Researcher: The target is a sialic acid O-acetyltransferase from Bacteroidales, possibly just one domain of it. What site does the 94-residue minibinder cover?

The target sequence is: MNNLIIIGARGFGREVYNLFLDCYKDDREWSCKGYLDSKSDALDGYEGYPPILCSPEDYVIDKDDVFVCALGDVKWKKYYVDLMSDKGASFVSLIHPTAKVSMNTTFGSGCIITANVLLSCDVHVGKFVTIMRNAVLGHDCKVNDWSHLGAFTFFGGGSEIGRLCTVHPGAQILPHKKVKDNAVVGAGSVVILTVKEGTTVMGIPAKKMDY

The starting binder sequence is: SAEARDRAELREAMKIAREELGVSPQEFKDQLREQVREQKDFIAGFKAANGSTAESRAIVRIMEEQLRAIKRVLRTVIENIKEDGGDDDDGDDD

The predicted pose of the binder on its target:
């Protein structure tokens, strides 16, 4: 028996509940127990969702509890995964039935892979990576731990995404290009050069934004 | 103009790729061609698998806009290579 608990009851948390339903609504081995969120009224005005149980900080892990983290911000995701892991939480991956995982492609624990994602052959995805709908990862891509790949992103063959990266919707990464750790790629950008660690880039072609 | 500004920015990116990454203008062009091919193949496969519902057509429209963006970058790179020396082995560019 797997009793799923979703960390985060905001918009993405509601999307992850729908992903759970697409995966397991007819599977007697699975149920969704509820959400963890410090904002007890986060679901007010929304029908059909399981309850907010309590904050992640206060939750006492039960037998058969399994977890998924539905936080879009990569730093807060890592923070709360670490907090729950220190309590003994077991994290699972949720993979939408329409996602295609091709030959020799691997992914770590705690991943969220949503509808119509294509992972081509020989792709290596780390732990706690989120890949939103209709994203495409070309052959031999690497995506390191914690990163968030937005909807409709396209990753050319052999491209590499570092740890704790955010690639916003519609961004496109050329083959063999690297997005270094902690970098942010703006929505709709076309990345044609290495994106340096900790920088934010945007545009066509993508260039560093001066803040 | 916006197009002239984009061309200048892309020329600077090609210079950086050569100087910092050792990527020649021809290699840069070839990487763009690879991306175009990959996106075209994906769109074709998606259409074959999903038919022509209102939802699938909307998705295809977004993918085709992305493909057009890459094609524009490729076209500009090809033009920049020709202007710089005329020694361009660009082949057929669909």
């Amino acid at each position: 028996m797997n009793n799923l608990i979703i960390i985060g009851a905001r918009g993405f948390g509601r999307e992850v509940y729908n992903l759970f339903l697409d995966c397991y609504k007819d599977d007697r081995e699975w149920s969704c127990k509820g959400y963890l969120d410090s904002k007890s009224d986060a679901l007010d005005g929304y029908e059909g969702y399981p309850p907010i149980l309590c904050s992640p900080e206060d939750y006492v892990i039960d037998k058969d509890d399994v977890f998924v983290c539905a936080l879009g911000d990569v730093k807060w995701k890592k923070y709360y995964v670490d907090l729950m892991s220190d309590k003994g939480a077991s994290f699972v991956s949720l993979i939408h039935p329409t996602a295609k995982v091709s030959m020799n492609t691997t992914f770590g624990s705690g991943c969220i892979i949503t509808a119509n994602v294509l992972l081509s052959c020989d792709v290596h995805v780390g732990k706690f990576v989120t890949i939103m709908r209709n994203a495409v990862l070309g052959h031999d891509c690497k995506v390191n731990d914690w990163s968030h790949l937005g909807a409709f992103t396209f990753f050319g063959g052999g491209s590499e995404i570092g740890r704790l990266c955010t690639v916003h919707p519609g961004a496109q990464i050329l083959p063999h290009k690297k997005v270094k750790d902690n970098a942010v790629v703006g929505a709709g950008s076309v990345v044609i050069l290495t994106v340096k660690e900790g920088t934010t880039v945007m545009g066509i072609p993508a260039k560093k934004m001066d803040y | 103009s916006a197009e002239a500004r984009d061309r200048a920015e892309l020329r600077e990116a090609m210079k950086i790729a050569r100087e910092e990454l050792g990527v020649s203008p021809q290699e840069f062009k070839d990487q763009l061609r690879e991306q175009v091919r990959e996106q075209k193949d994906f769109i074709a496969g998606f259409k074959a698998a999903n038919g022509s519902t209102a939802e699938s057509r909307a998705i295809v429209r977004i993918m085709e806009e992305q493909l057009r963006a890459i094609k524009r970058v490729l076209r500009t790179v090809i033009e920049n290579i020709k202007e710089d020396g005329g020694d361009d082995d660009d082949g057929d560019d669909d």

Modeller: The site is made of loops, where the target's hydrophobic Phe152, Phe154, Leu174, Ile192 and Leu193 lie among polar residues such as Gln172 and Lys177. Binder helix 1 lies over Leu193 and Pro205, helix 2 crosses Phe154 and Pro175, and helix 3 meets Phe152 and Gln172. The structures are computed, so every effect on binding is a prediction rather than a measurement.

Researcher: Each step mutates the best binder so far, the parent sequence. What does Glu34Leu do in helix 2?

Modeller: The modelled interaction gets weaker, so the parent sequence stays. Glu34 rests against the target's Pro175. The leucine cannot be placed reliably, which leaves the cause unclear.

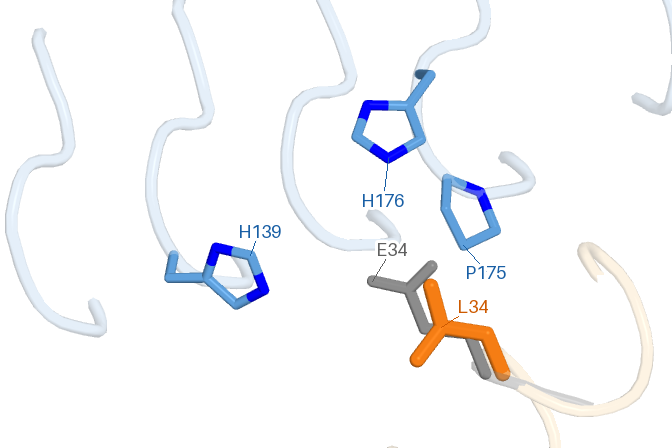
Glu34Leu, with the old side chain gray, the new one orange, and target His139, Pro175 and His176 blue. Here and below, any dashes link polar atoms that lie close in one sampled model; the text follows the consensus of the predictions, so the two can differ.

Researcher: And Gln35Ser, next door?

Modeller: The modelled interaction hardly changes, and Gln35 stays. Glutamine touches the target's Phe154 and Pro175, while the shorter serine reaches only Pro175. Binder Ala13 and Ile70 also lose some packing, at little apparent cost.

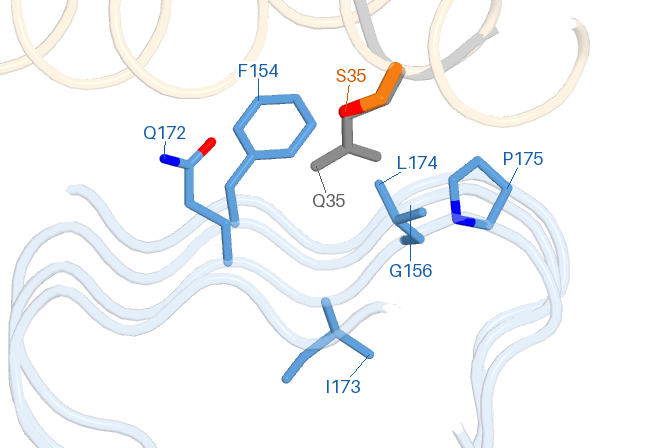
Gln35Ser beside target Phe154 and Pro175.

Researcher: What about Leu21Glu in helix 1?

Modeller: The modelled interaction becomes far stronger, and Glu21 joins the parent sequence. Leucine only grazes the target's Leu193 and Thr194. Glutamate lies against Leu193, forms a salt bridge with Lys177, and hydrogen-bonds to both the backbone and side chain of Thr194. Its carboxylate probably satisfies polar partners that leucine cannot.

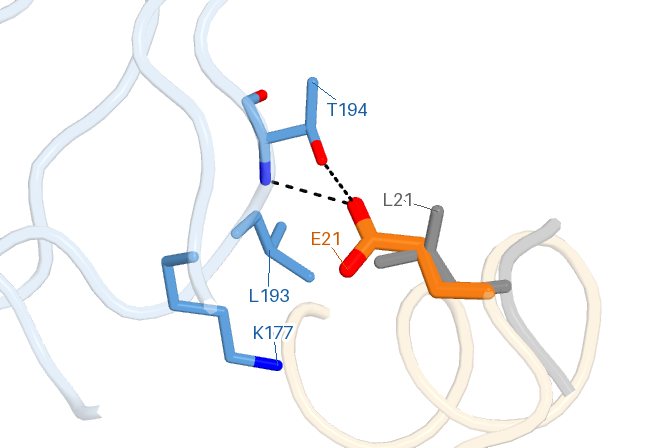
Leu21Glu with target Lys177, Leu193 and Thr194.

Researcher: Suppose Glu21Ser and Glu34Ala come together.

Modeller: That makes the modelled interaction much weaker, so both glutamates stay. Neither small replacement keeps a stable hold on the target: the network around Lys177 and Thr194 disappears, as does position 34's contact with Pro175. Losing the network probably matters, but this step cannot divide the blame.

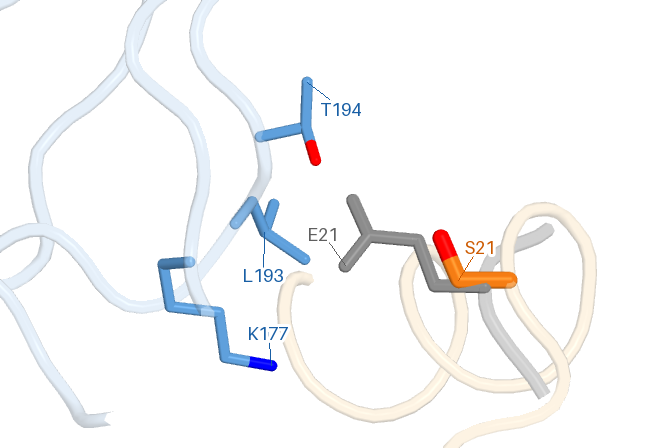
Glu21Ser near target Lys177, Leu193 and Thr194.

Researcher: How do Glu9Asp in helix 1 and Glu38Lys in helix 2 fare?

Modeller: They leave the modelled interaction about level and are not kept. Asp9 preserves the salt bridge to the target's Lys207, and Lys38 leans on Phe154 as glutamate does, plausibly through its carbon chain. Elsewhere, binder Gln66 and Ile70 lose some packing.

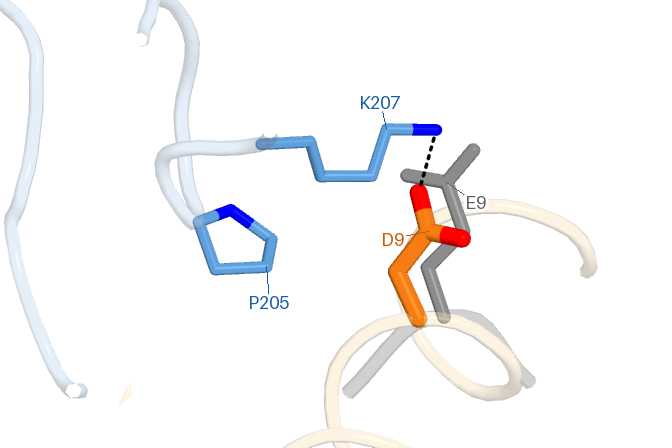
Glu9Asp beside target Pro205 and Lys207.

Researcher: What happens with Gln35Met in helix 2 and Gln66Met in helix 3?

Modeller: The modelled interaction gets stronger, and both enter the parent sequence. Met35 adds the target's Leu174 to its contacts with Phe154 and Pro175. Met66 gives up hydrogen bonds to the backbone of Phe152 and Gly170, but retains its packing and its own backbone bond to Gln172. Binder Glu34 also gains a hydrogen bond to target His176. Flexible nonpolar chains may suit this hydrophobic surface, though neither mutation can be credited alone.

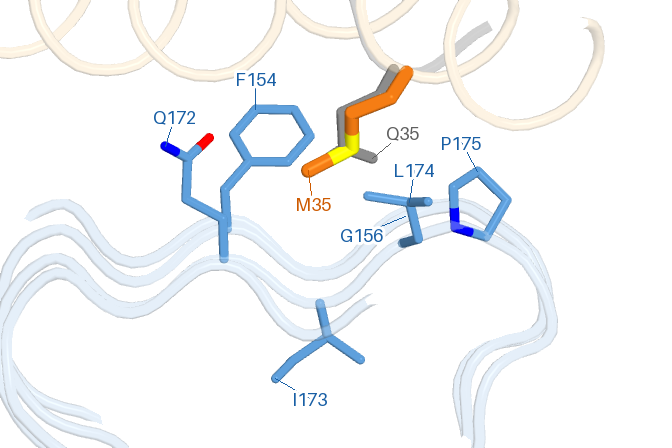
Gln35Met among target Phe154, Leu174 and Pro175.

Researcher: And Met35Ile with Gln39Tyr, a helical turn apart?

Modeller: The modelled interaction weakens sharply, so neither is kept. Branched Ile35 still touches the target's Phe154 but misses Leu174 and Pro175. Tyr39 also meets Phe154, without glutamine's hydrogen bond to Gln172. Either loss could contribute.

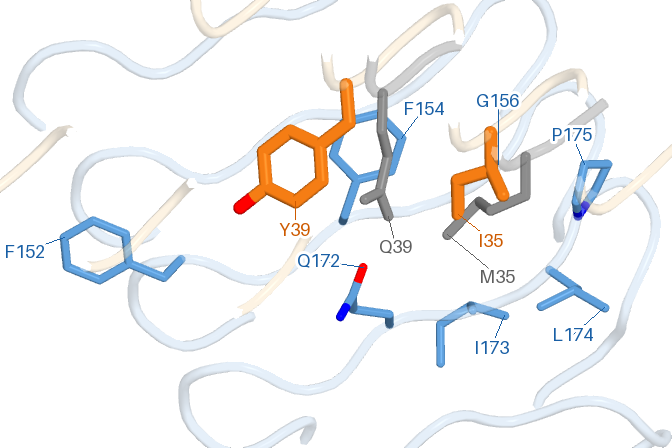
Met35Ile and Gln39Tyr with target Phe154, Gln172, Leu174 and Pro175.

Researcher: What does Ile70His do in helix 3?

Modeller: It gives a far weaker modelled interaction, and Ile70 stays. Isoleucine sits against the target's Gln172 and Val190, whereas histidine touches Leu174 instead. A rigid, polar ring seems a poor substitute here, even though binder Met35 gains contact with target Ile173.

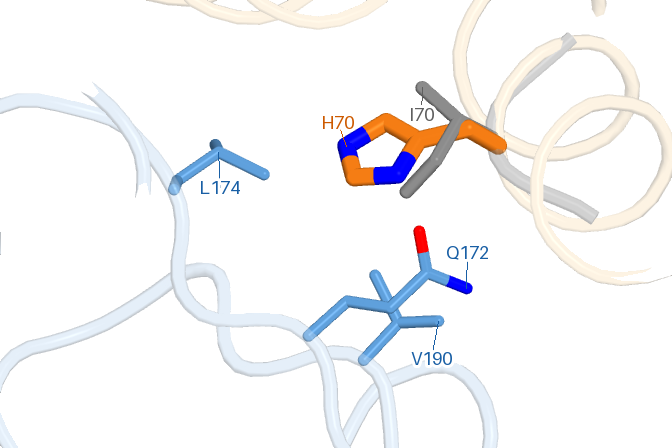
Ile70His near target Gln172, Leu174 and Val190.

Researcher: How about Gln39Trp together with Met66Gln?

Modeller: The modelled interaction gets weaker, leaving the parent sequence as it is. Trp39 keeps contact with the target's Phe154 and a hydrogen bond to Gln172, and Gln66 recovers its bonds to the target backbone. However, binder Gln31 and Glu34 lose their hydrogen bonds to target Lys177 and His176. Those losses may outweigh some new packing elsewhere.

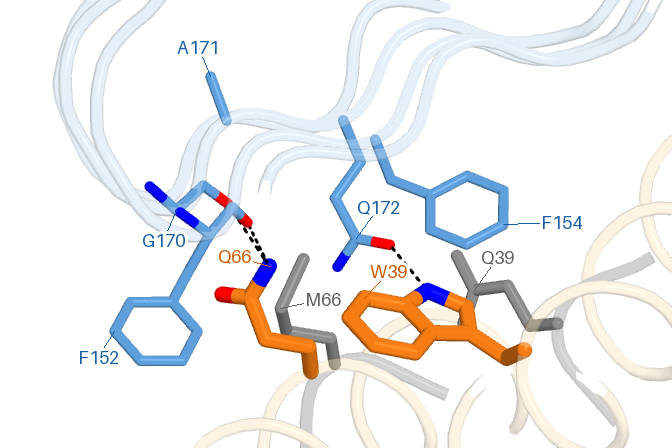
Met66Gln and Gln39Trp with target Phe152, Phe154, Gly170 and Gln172.

Researcher: What of Leu32Lys and Gln39Phe, both in helix 2?

Modeller: A much weaker modelled interaction results, and both are dropped. Lys32 loses leucine's contact with the target's Leu174, while Phe39 touches Phe154 but cannot hydrogen-bond to Gln172. Despite gains elsewhere, binder Ala13, Ile16 and Phe28 lose contacts at target Ile192 and Leu193. A charge beside this hydrophobic patch may be disruptive, but its effect is not isolated.

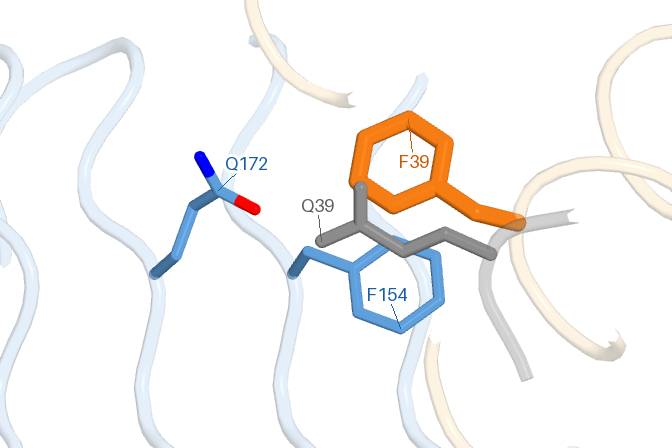
Gln39Phe beside target Phe154 and Gln172.

Researcher: And Ala69Lys in helix 3?

Modeller: The modelled interaction is essentially unchanged, so Ala69 stays. Alanine just brushes the target's Gln172 and Ile204. Lysine lies against Ile204, but binder Met35 loses target Leu174, perhaps cancelling any benefit.

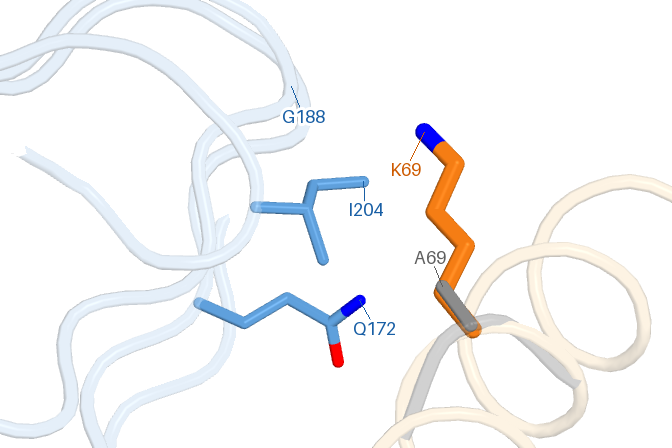
Ala69Lys with target Gln172, Gly188 and Ile204.

Researcher: What if Gln39Asn is paired with Ala69His?

Modeller: Then the modelled interaction weakens, and neither carries forward. Asn39 still touches the target's Phe154 but lacks the bond to Gln172, probably because it is one carbon shorter. His69 reaches target Ile204, while binder Glu34 loses its bond to target His176.

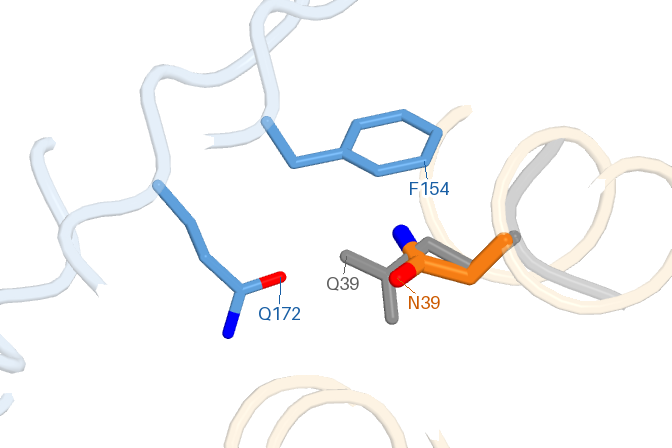
Gln39Asn near target Phe154 and Gln172.

Researcher: How do Gln31Ala and Glu34Lys affect things on helix 2?

Modeller: They weaken the modelled interaction greatly and are discarded. Ala31 cannot make glutamine's hydrogen bond to the target's Lys177. Lys34 stays on Pro175 but trades a bond to His176 for one to His139, and binder Glu38 loses its bond to the backbone of target Gly157. Together they appear to unravel a polar part of the interface.

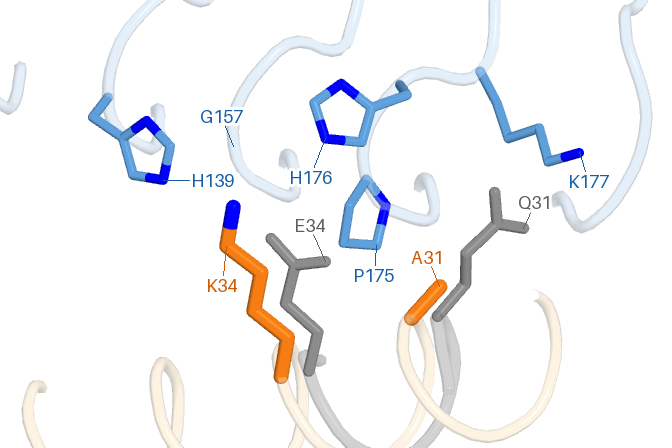
Glu34Lys and Gln31Ala with target His139, Pro175, His176 and Lys177.

Researcher: Consider Leu10Ile in helix 1 with Ile59Val in helix 3.

Modeller: The modelled interaction holds about steady, and the parent sequence is retained. Position 10 still meets the target's Pro205, and position 59 its Phe152, suggesting that both tolerate similar aliphatic side chains.

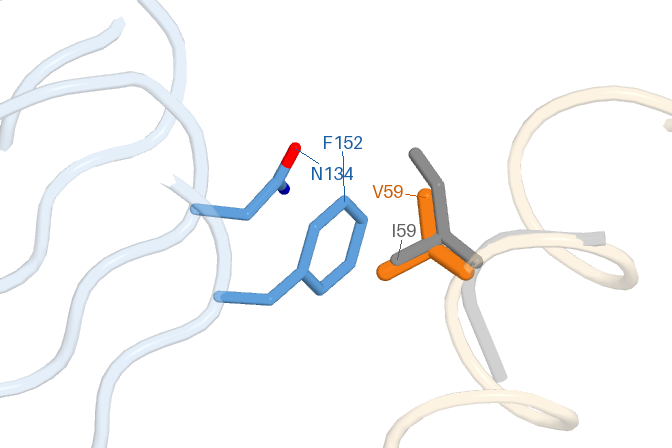
Ile59Val beside target Asn134 and Phe152.

Researcher: What about Asp6Phe in helix 1 and Met63Phe in helix 3?

Modeller: The modelled interaction grows stronger, and both join the parent sequence. Neither old residue has a lasting contact with the target. Phe6 now covers its Ile204 and Pro205, while Phe63 nestles among Asn134, Val136, Phe152 and Phe154. The rings probably bury more hydrophobic surface, though their separate contributions are unknown.

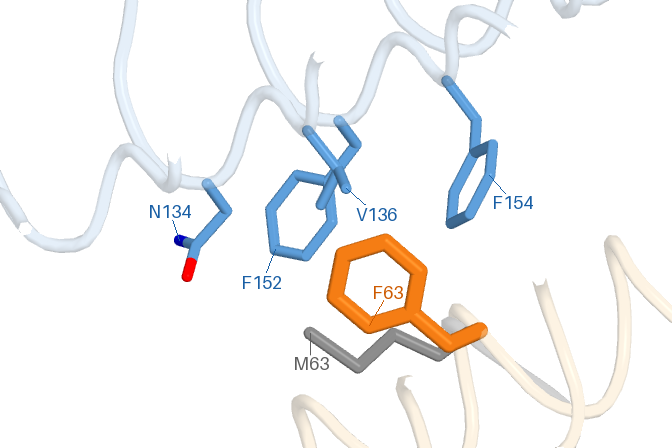
Met63Phe among target Asn134, Val136, Phe152 and Phe154.

Researcher: And Ile16Tyr in helix 1 with Ile70Met in helix 3?

Modeller: There is little change in the modelled interaction, so neither is adopted. Tyr16 keeps isoleucine's contact with the target's Leu193. Met70 adds Leu174 while holding Gln172 and Val190, which may explain why it is tolerated where histidine is not.

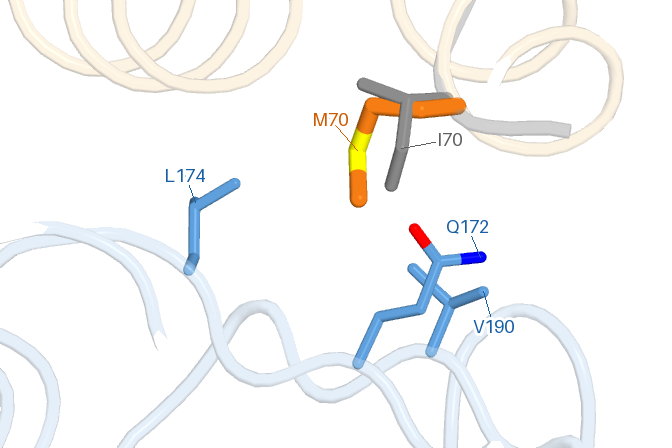
Ile70Met with target Gln172, Leu174 and Val190.

Researcher: Which design comes out best overall?

Modeller: The one carrying Asp6Phe, Leu21Glu, Gln35Met, Met63Phe and Gln66Met, whose modelled interaction is far stronger than the starting binder's.

Its sequence is: SAEARFRAELREAMKIAREEEGVSPQEFKDQLREMVREQKDFIAGFKAANGSTAESRAIVRIFEEMLRAIKRVLRTVIENIKEDGGDDDDGDDD

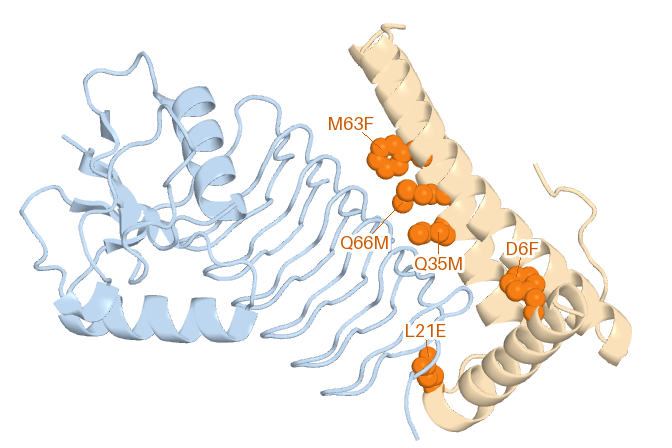
The final complex, with the target pale blue, the binder pale orange, and side chains that differ from the start as orange spheres.

Researcher: So what does this target want from a binder?

Modeller: The predictions favor broad hydrophobic coverage with well-placed polar anchors. The clearest single preference is binder Glu21, facing target Lys177 and Thr194. Methionines at binder positions 35 and 66 are favored as a pair, as are phenylalanines at 6 and 63. Together they cover the target's Phe152, Phe154, Leu174 and Pro205. Binder position 70 suits a nonpolar chain that reaches target Val190.

They also favor keeping the binder's Glu34, and probably the hydrogen-bonding Gln31 and Gln39 and nonpolar Leu32, although evidence for those three comes only from paired mutations. Binder positions 9, 10, 16, 38, 59 and 69 look more forgiving. The predictions argue against leucine at 34 and histidine at 70 and, less certainly, against a small residue at 21, lysine at 32 or 34, and aromatic or shorter replacements for Gln39.